# Fitting a helical minibinder to a DJ-1/PfpI domain

This site asks one small protein to satisfy several kinds of chemistry at once. Exposed aromatic rings offer nonpolar surface to bury, while the loops beside them present lysines, histidines and backbone groups that give up water reluctantly unless they get a polar partner in return. The target is a DJ-1/PfpI domain-containing protein, possibly just one domain of it, and the binder is a helical protein of 78 residues.

Target sequence: MAAVPQIGILVEFNYEDLEVWYPLLRFREEGFHTFSIGPEAGKVYQSKKGYPCKADKSIDDVKAEDLSALIIPGGFAPDYWRRDQRFLDLVKTMFDSGKTVASICHGPWLLCSAKVLNGKRVTCFHSIKDDVINAGATYEDASVVVDGNLVTSRIPTDLPDFCKAIIKQIKEKQ

Starting binder: GDMTDEERAEAVAFINIVENAGEYIDPEKIKNNPKYQKLLKLGKIAKKKYDKMSDEEQDKLDFKYLFPYNEKLFKELQ

This is the structural model for those sequences.
């Protein structure tokens, strides 16, 4: 009896619209139990363009052991998460336990602050290339880069490749 | 006179919230507030100009002004 994969997608003010909503809907279409995680459950966080997303769960109520994957969208949202030890701890635990960690655009700012990038191959939004390199990663300019349990992409047009890689990884671990 | 970058960003943030998140804001806070009535009038013009900006110009405006106003105005209008 196989458990349904549990996918957490981080949400916070000024998130990139497509980088939350595309994976949220795509993973639900795939049959995964997919939910948004914010600082406060039930609170509405607006995107860069004012589009609302309600957090299904608080970061305080999420444990890495219950997730198959953690998705870290971009926008300005990662700058809020990187200052919050609760989000850093979740990322670190997901990464260290071999669970899928996926990040797109500016999302790798959170990975830099969680200190999980040393020796990793990644991509990101071009404006934070120096940040990931200075955090110890090797930057590759590709629609998706997979390095073990880490999946990274650059921009919203990469989302189909991004989500395909994540789904493949989750299904391989079932 | 054209809008400053900051004035444009505030107007863009405001109109985006009204158009996209209207069900989460209190319309009574807008109705009789001269500041928000001015932003309603300016919002579409400001957004049209913003949408024509290059990616670099938008990024600069976003990080400096738009993102702070998004958060501030959404909290104020609830």
């Amino acid at each position: 009896m196989a458990a349904v994969p549990q996918i957490g997608i981080l949400v916070e003010f000024n998130y990139e619209d497509l980088e939350v909503w595309y994976p949220l809907l795509r993973f639900r279409e795939e049959g995964f139990h997919t939910f948004s995680i914010g600082p406060e459950a039930g609170k509405v966080y607006q995107s860069k363009k004012g589009y609302p997303c309600k957090a299904d769960k608080s970061i305080d109520d999420v444990k890495a052991e219950d997730l198959s994957a953690l998705i870290i969208p971009g926008g300005f949202a990662p700058d809020y998460w990187r200052r919050d030890q609760r989000f850093l701890d979740l990322v670190k635990t997901m990464f260290d336990s071999g669970k899928t960690v996926a990040s797109i655009c500016h999302g790798p700012w959170l990975l830099c602050s969680a200190k999980v990038l040393n020796g990793k191959r990644v991509t990101c939004f071009h404006s934070i290339k120096d940040d990931v390199i200075n955090a110890g990663a090797t930057y590759e300019d590709a629609s998706v880069v997979v390095d073990g349990n880490l999946v990274t992409s650059r921009i919203p047009t990469d989302l189909p490749d991004f989500c395909k890689a994540i789904i493949k990884q989750i299904k391989e671990k079932q | 006179g054209d809008m400053t970058d900051e004035e444009r960003a505030e107007a863009v943030a405001f109109i985006n919230i009204v158009e996209n998140a209207g069900e989460y804001i209190d319309p009574e806070k807008i109705k009789n507030n001269p500041k928000y009535q001015k932003l309603l009038k300016l919002g579409k013009i400001a957004k049209k100009k913003y949408d024509k900006m290059s990616d670099e110009e938008q990024d600069k405006l976003d990080f400096k002004y738009l993102f702070p106003y998004n958060e501030k105005l959404f909290k104020e209008l609830q």

All structures here are computed, and every effect on binding is a model's in silico assessment of the interface, not a measurement.

At the start, the binder's helix 1 and the following loop lie against the target stretch from V44 to P52. Helix 4 presents F63, F67, N70, E71 and F74 to a surface that includes target F13, N14, K48, F76 and W109. Each trial makes one mutation in the best design so far, which I call the baseline.

## The aromatic patch and the neighbouring strands

Trial 1 changes F to E at position 63, and predicted affinity is about the same. Binder F63, in helix 4, rests on target F76 and W109, whereas the glutamate only grazes F76. Trading aromatic packing for a charge would ordinarily cost something, and the contacts do not explain why it is tolerated here. The baseline keeps F63.

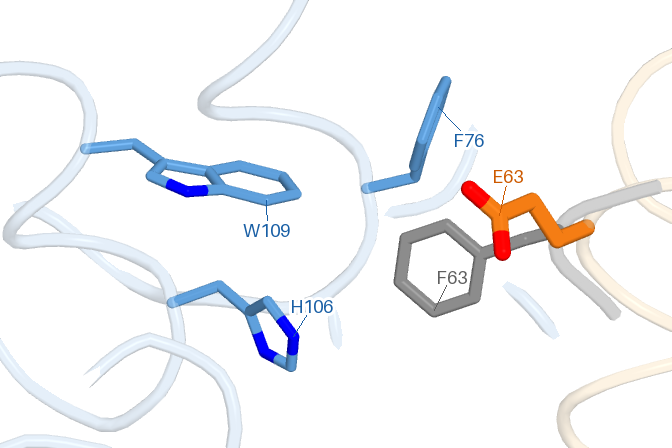
F to E at binder position 63 beside target F76, H106 and W109, with the old side chain gray, the new one orange and target residues blue. Here and below, any dashes link polar atoms that lie close in one sampled model; the discussion ignores those that don't recur across predictions.

Trial 2, F to L at position 74, is predicted to boost binding. Near the end of helix 4, the phenylalanine touches target F13, V44 and Q46; leucine keeps F13 and Q46 and lets go of V44. Farther back along the helix, binder D59 gains a hydrogen bond to target H106 and packs against F125. In helix 1, binder I17 and A21 lose their contacts, and N20 moves from target Y51 to G50. The smaller hydrophobe may let the binder settle differently, bringing more of helix 4 into play. L74 joins the baseline.

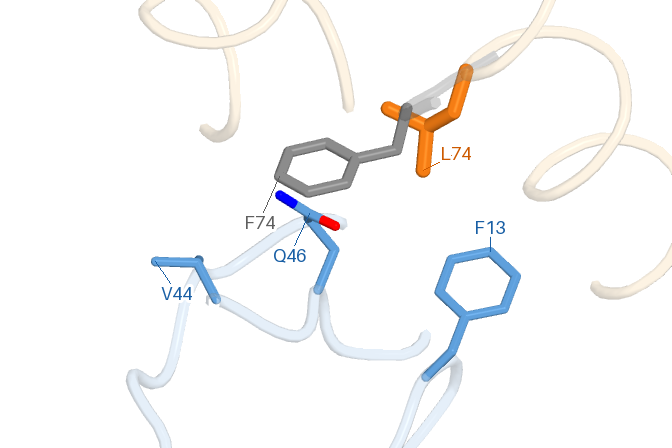
F to L at binder position 74, with target F13, V44 and Q46.

With I to T at position 17, trial 3 gives what is expected to be a much weaker binder. This helix 1 isoleucine no longer has any steady contact with the target, yet the threonine variant cannot be placed with confidence. Lost contacts cannot account for that. Perhaps I17 supports the binder's own packing, which a smaller, more polar side chain would do poorly. I17 stays.

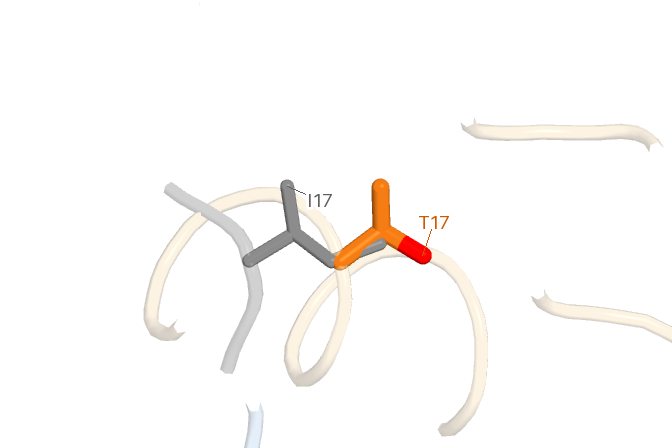
I to T at binder position 17, with the variant laid onto the earlier pose and no target residue near enough to draw.

## Helix 4 along the target's loops

In trial 4, D to E at position 59 lowers predicted affinity. The aspartate hydrogen-bonds to target H106 and lies against F125. Glutamate keeps both interactions, packs against H106 as well and reaches S127 with a hydrogen bond, so the contacts alone would suggest a gain. The extra methylene may bring strain or a flexibility penalty where the shorter acid already fits. The baseline retains D59.

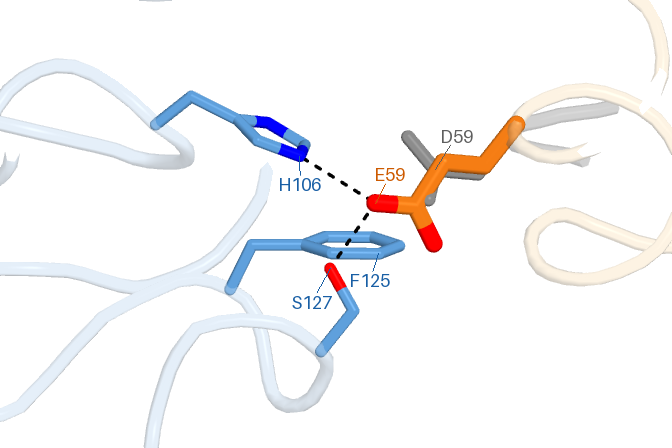
D to E at binder position 59, with target H106, F125 and S127.

Trial 5 puts Y in place of F at position 67, and the variant outperforms the baseline in silico. Both rings sit among target N14, K48, G75 and F76, and no hydrogen bond appears for the new hydroxyl. What changes is nearby, where binder D62 and L66 now pack against target K48. Tyrosine may suit this partly polar environment and seat the helix more closely around the lysine. Y67 is carried forward.

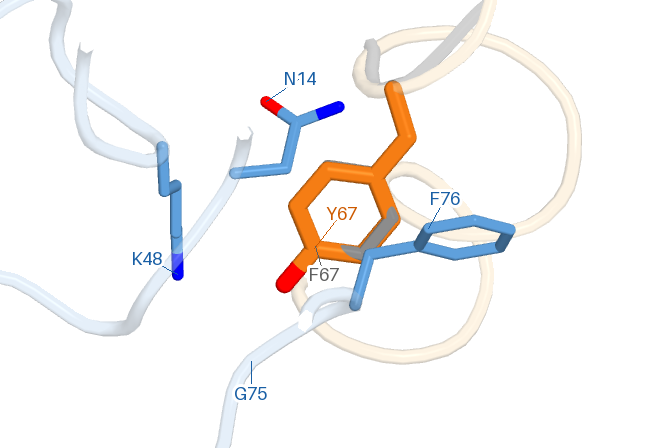
F to Y at binder position 67, with target N14, K48, G75 and F76.

Trial 6 is N to S at position 70, which is predicted to diminish binding sharply. The asparagine hydrogen-bonds to target N14 and to the backbone of K48, tying helix 4 to separate loops. Serine loses these bonds and only brushes N14. Its hydroxyl is probably too short to bridge the gap that the amide spans, and N70 remains.

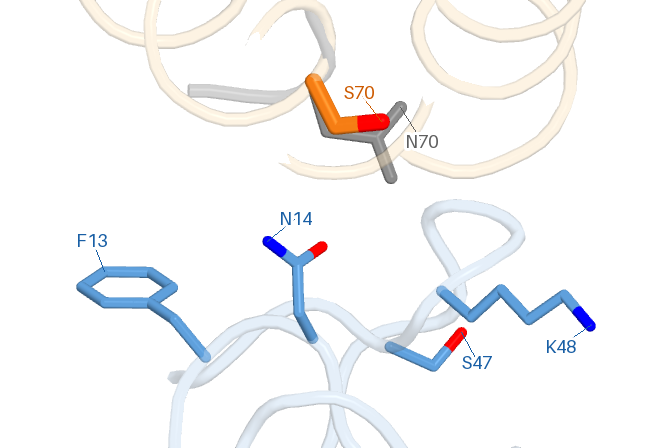
N to S at binder position 70, with target F13, N14, S47 and K48.

After F to Y at position 63 in trial 7, the design is far less likely to bind, by the model. In this baseline, F63 touches target H106 as well as F76 and W109. Tyrosine holds on to the latter pair but loses H106. Target K48 also loses its hydrogen bond from binder Y50, in helix 3, and its packing with binder D62 and L66. The hydroxyl may find no room and displace the helix. Glutamate was tolerated here, but in the starting design, before this part of the helix engaged H106. F63 is kept.

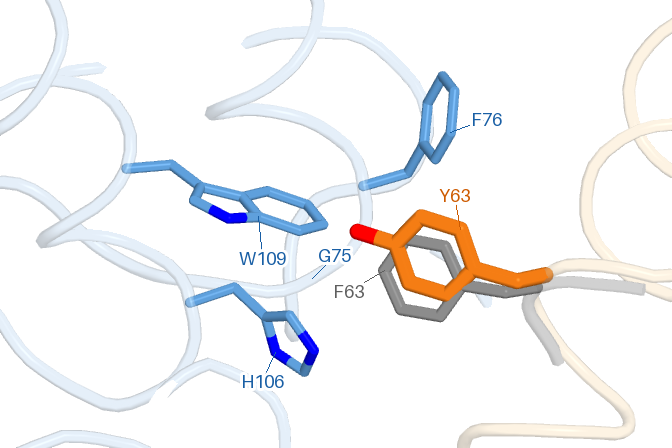
F to Y at binder position 63, with target G75, F76, H106 and W109.

## Around target K48

Trial 8 swaps D for Q at position 62, and predicted affinity falls steeply. Binder D62 packs against target K48 and forms a salt bridge with it; with glutamine, the model finds no reliable arrangement for the complex. An amide can accept a hydrogen bond from lysine but cannot balance its charge, so the missing ion pair is a plausible cause. D62 stays in the baseline.

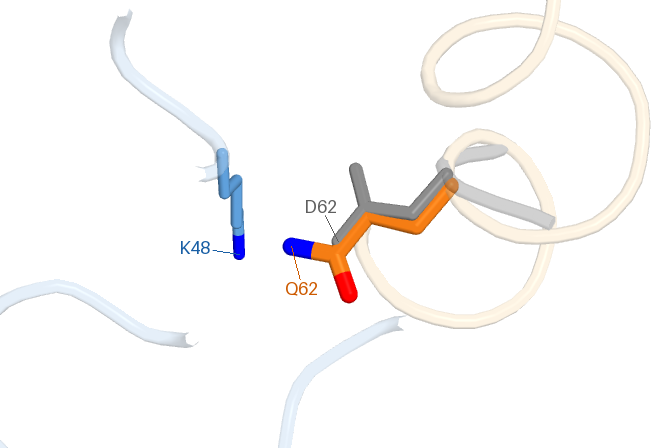
D to Q at binder position 62 near target K48, with the variant laid onto the earlier pose.

Trial 9, F to A at position 63, underperforms by a wide margin in silico. A methyl group cannot cover target F76, H106 and W109 as the ring does, and the binder's placement becomes uncertain. Together with the tyrosine result, this suggests that the current interface needs a close fit at position 63. The neutral glutamate result warns that this need may depend on the rest of the design. The phenylalanine stays.

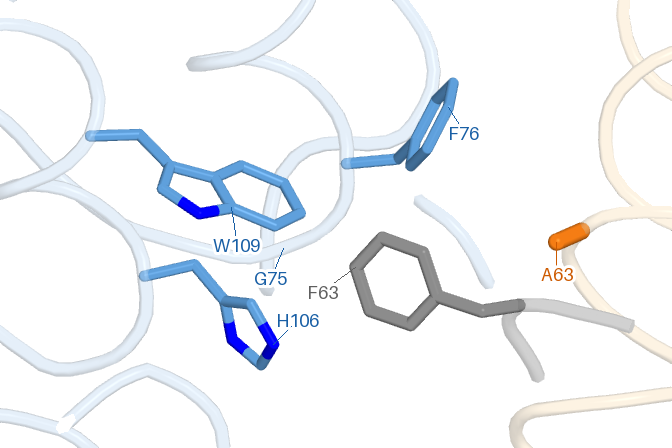
F to A at binder position 63, with target G75, F76, H106 and W109.

In trial 10, L to I at position 66 leaves predicted binding essentially unchanged. Leucine lies against target K48, while the β-branched isoleucine makes no lasting target contact. Over in helix 1, binder N20 regains its contact with target Y51. Either the leucine's packing contributes little or the two changes offset each other. The baseline keeps L66.

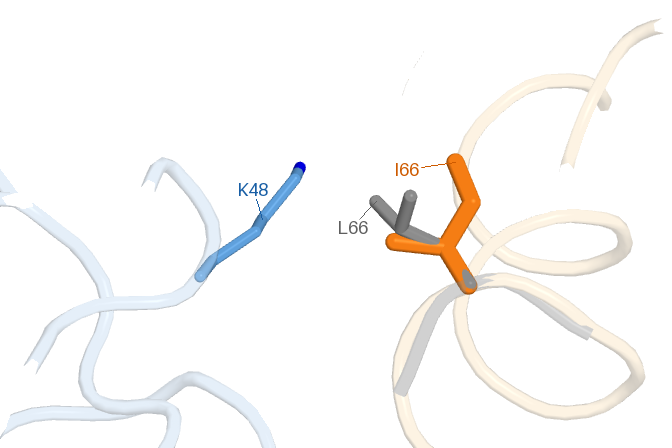
L to I at binder position 66, with target K48.

Trial 11 changes N to D at position 70 and is expected to give a far weaker binder. The asparagine's hydrogen bonds to target N14 and the K48 backbone give way to a complex that the model cannot settle. Aspartate has nearly the same shape, but it is charged and its side chain cannot donate a hydrogen bond. Given the serine result too, the position seems to need both the reach and the neutral, donating amide of N70, which is retained.

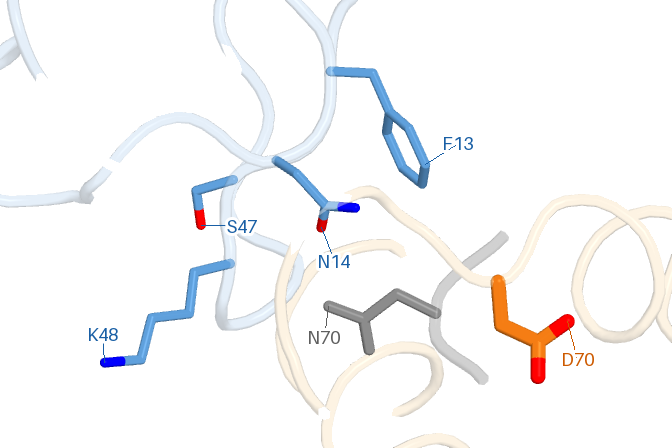
N to D at binder position 70 with target F13, N14, S47 and K48, the variant laid onto the earlier pose.

Q to E at position 58, in trial 12, is predicted to diminish binding severely. The glutamine makes only glancing contact with target K48, and the glutamate variant has no dependable binding geometry. An acid near a lysine looks attractive, and the contacts do not explain this result. One possibility is repulsion from the binder's own D55, D59 and D62, close by on the same helix. Q58 stays.

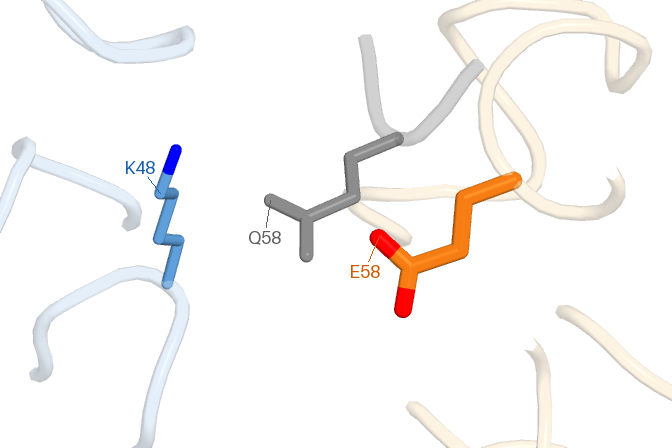
Q to E at binder position 58, with target K48.

## From the F13 loop to the F125 loop

Trial 13 replaces E with F at position 71, and predicted affinity is much lower. The glutamate lies against target F13. The phenylalanine turns up against G75, F76, H106 and W109 instead, because the binder adopts a different pose. The new ring seems to compete for the patch that binder F63 normally covers, at the expense of the established interface. E71 is kept.

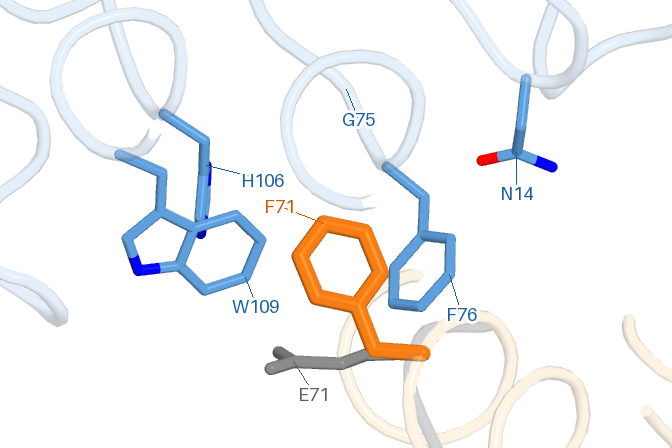
E to F at binder position 71 with target N14, G75, F76, H106 and W109, the old binder laid onto the new pose.

Trial 14, D to A at position 62, makes the design much less likely to bind, by the model. Alanine cannot form the salt bridge to target K48, and no convincing placement emerges. Since a polar amide and a small methyl group fare alike here, the simplest inference is that the negative charge matters. The baseline again keeps D62.

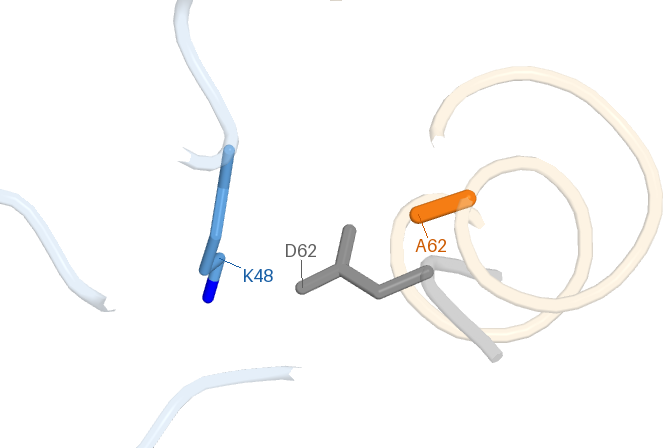
D to A at binder position 62, with target K48.

For trial 15, the mutation is E to M at position 56, and the result is expected to be a stronger binder. Near the start of helix 4, the glutamate hydrogen-bonds to target H126 and packs against it. Methionine gives up the hydrogen bond but lies across F125, H126 and S127. Binder N20 regains target Y51, while binder D62 loses its packing against K48 but keeps the salt bridge. A flexible nonpolar chain probably covers this loop at a lower desolvation cost than a carboxylate. M56 enters the baseline.

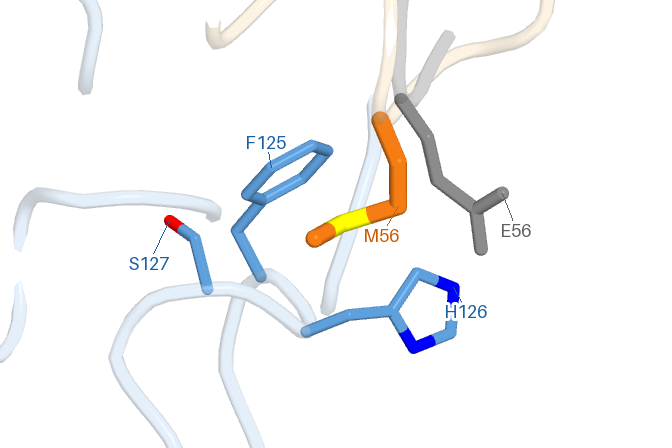
E to M at binder position 56, with target F125, H126 and S127.

Trial 16 shortens E to D at position 71, and this variant underperforms in silico. Both acids touch target F13, so the contacts offer no clear explanation. Aspartate has less aliphatic surface to lay against the ring and is a poorer helix former, either of which could contribute. E71 remains.

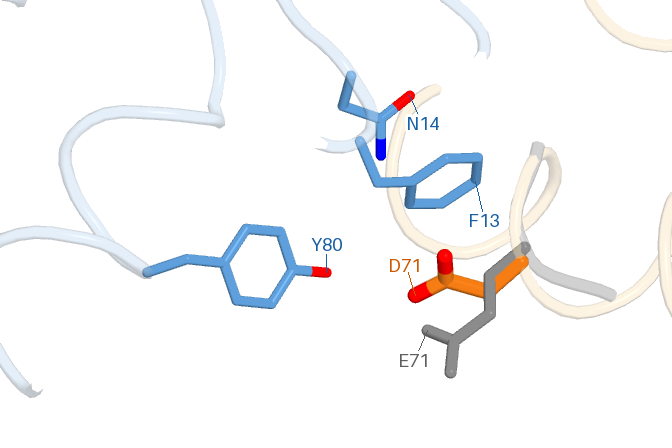
E to D at binder position 71, with target F13, N14 and Y80.

## The interface as a whole

The best design is the one from trial 15, combining F to L at position 74, F to Y at position 67 and E to M at position 56. Its predicted affinity is far higher than that of the starting design, and the model is confident in its interface.

Final binder: GDMTDEERAEAVAFINIVENAGEYIDPEKIKNNPKYQKLLKLGKIAKKKYDKMSDMEQDKLDFKYLYPYNEKLLKELQ

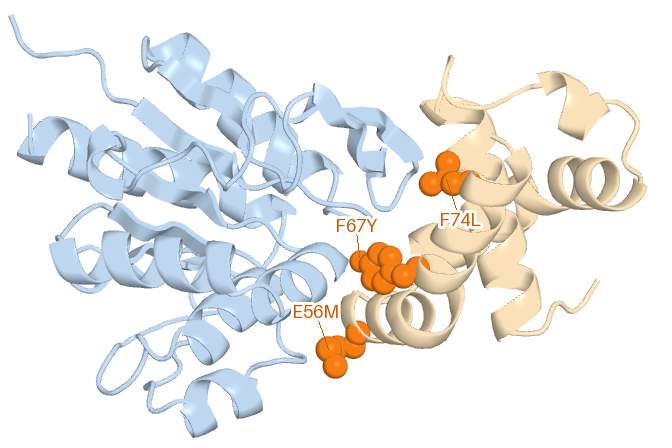
The final complex, with the target pale blue, the binder pale orange and the side chains that differ from the start as orange spheres.

The predictions favor a binder that lays helix 4 across the site, from target F125 to F13. At one end they favor flexible, nonpolar M56 over the F125 to S127 loop, with short, acidic D59 hydrogen-bonding to target H106 and S127. In the middle they favor an aspartate at 62 paired with target K48, a phenylalanine at 63 on F76, H106 and W109, and a tyrosine at 67 among N14, K48, G75 and F76. At the other end they favor the N70 amide bridging target N14 and the K48 backbone, with E71 and a compact L74 against F13. Binder N16, N20, Y24 and Y50 add contacts along the target's V44 to P52 stretch, though none was varied, and position 66 accepts either leucine or isoleucine.

In this arrangement, the predictions argue against removing the charge at 62, adding one at 58 or 70, shortening 70 or 71, and lengthening 59. They also disfavor tyrosine or alanine at 63, phenylalanine at 71, and threonine at 17, even though I17 makes no steady contact with the target.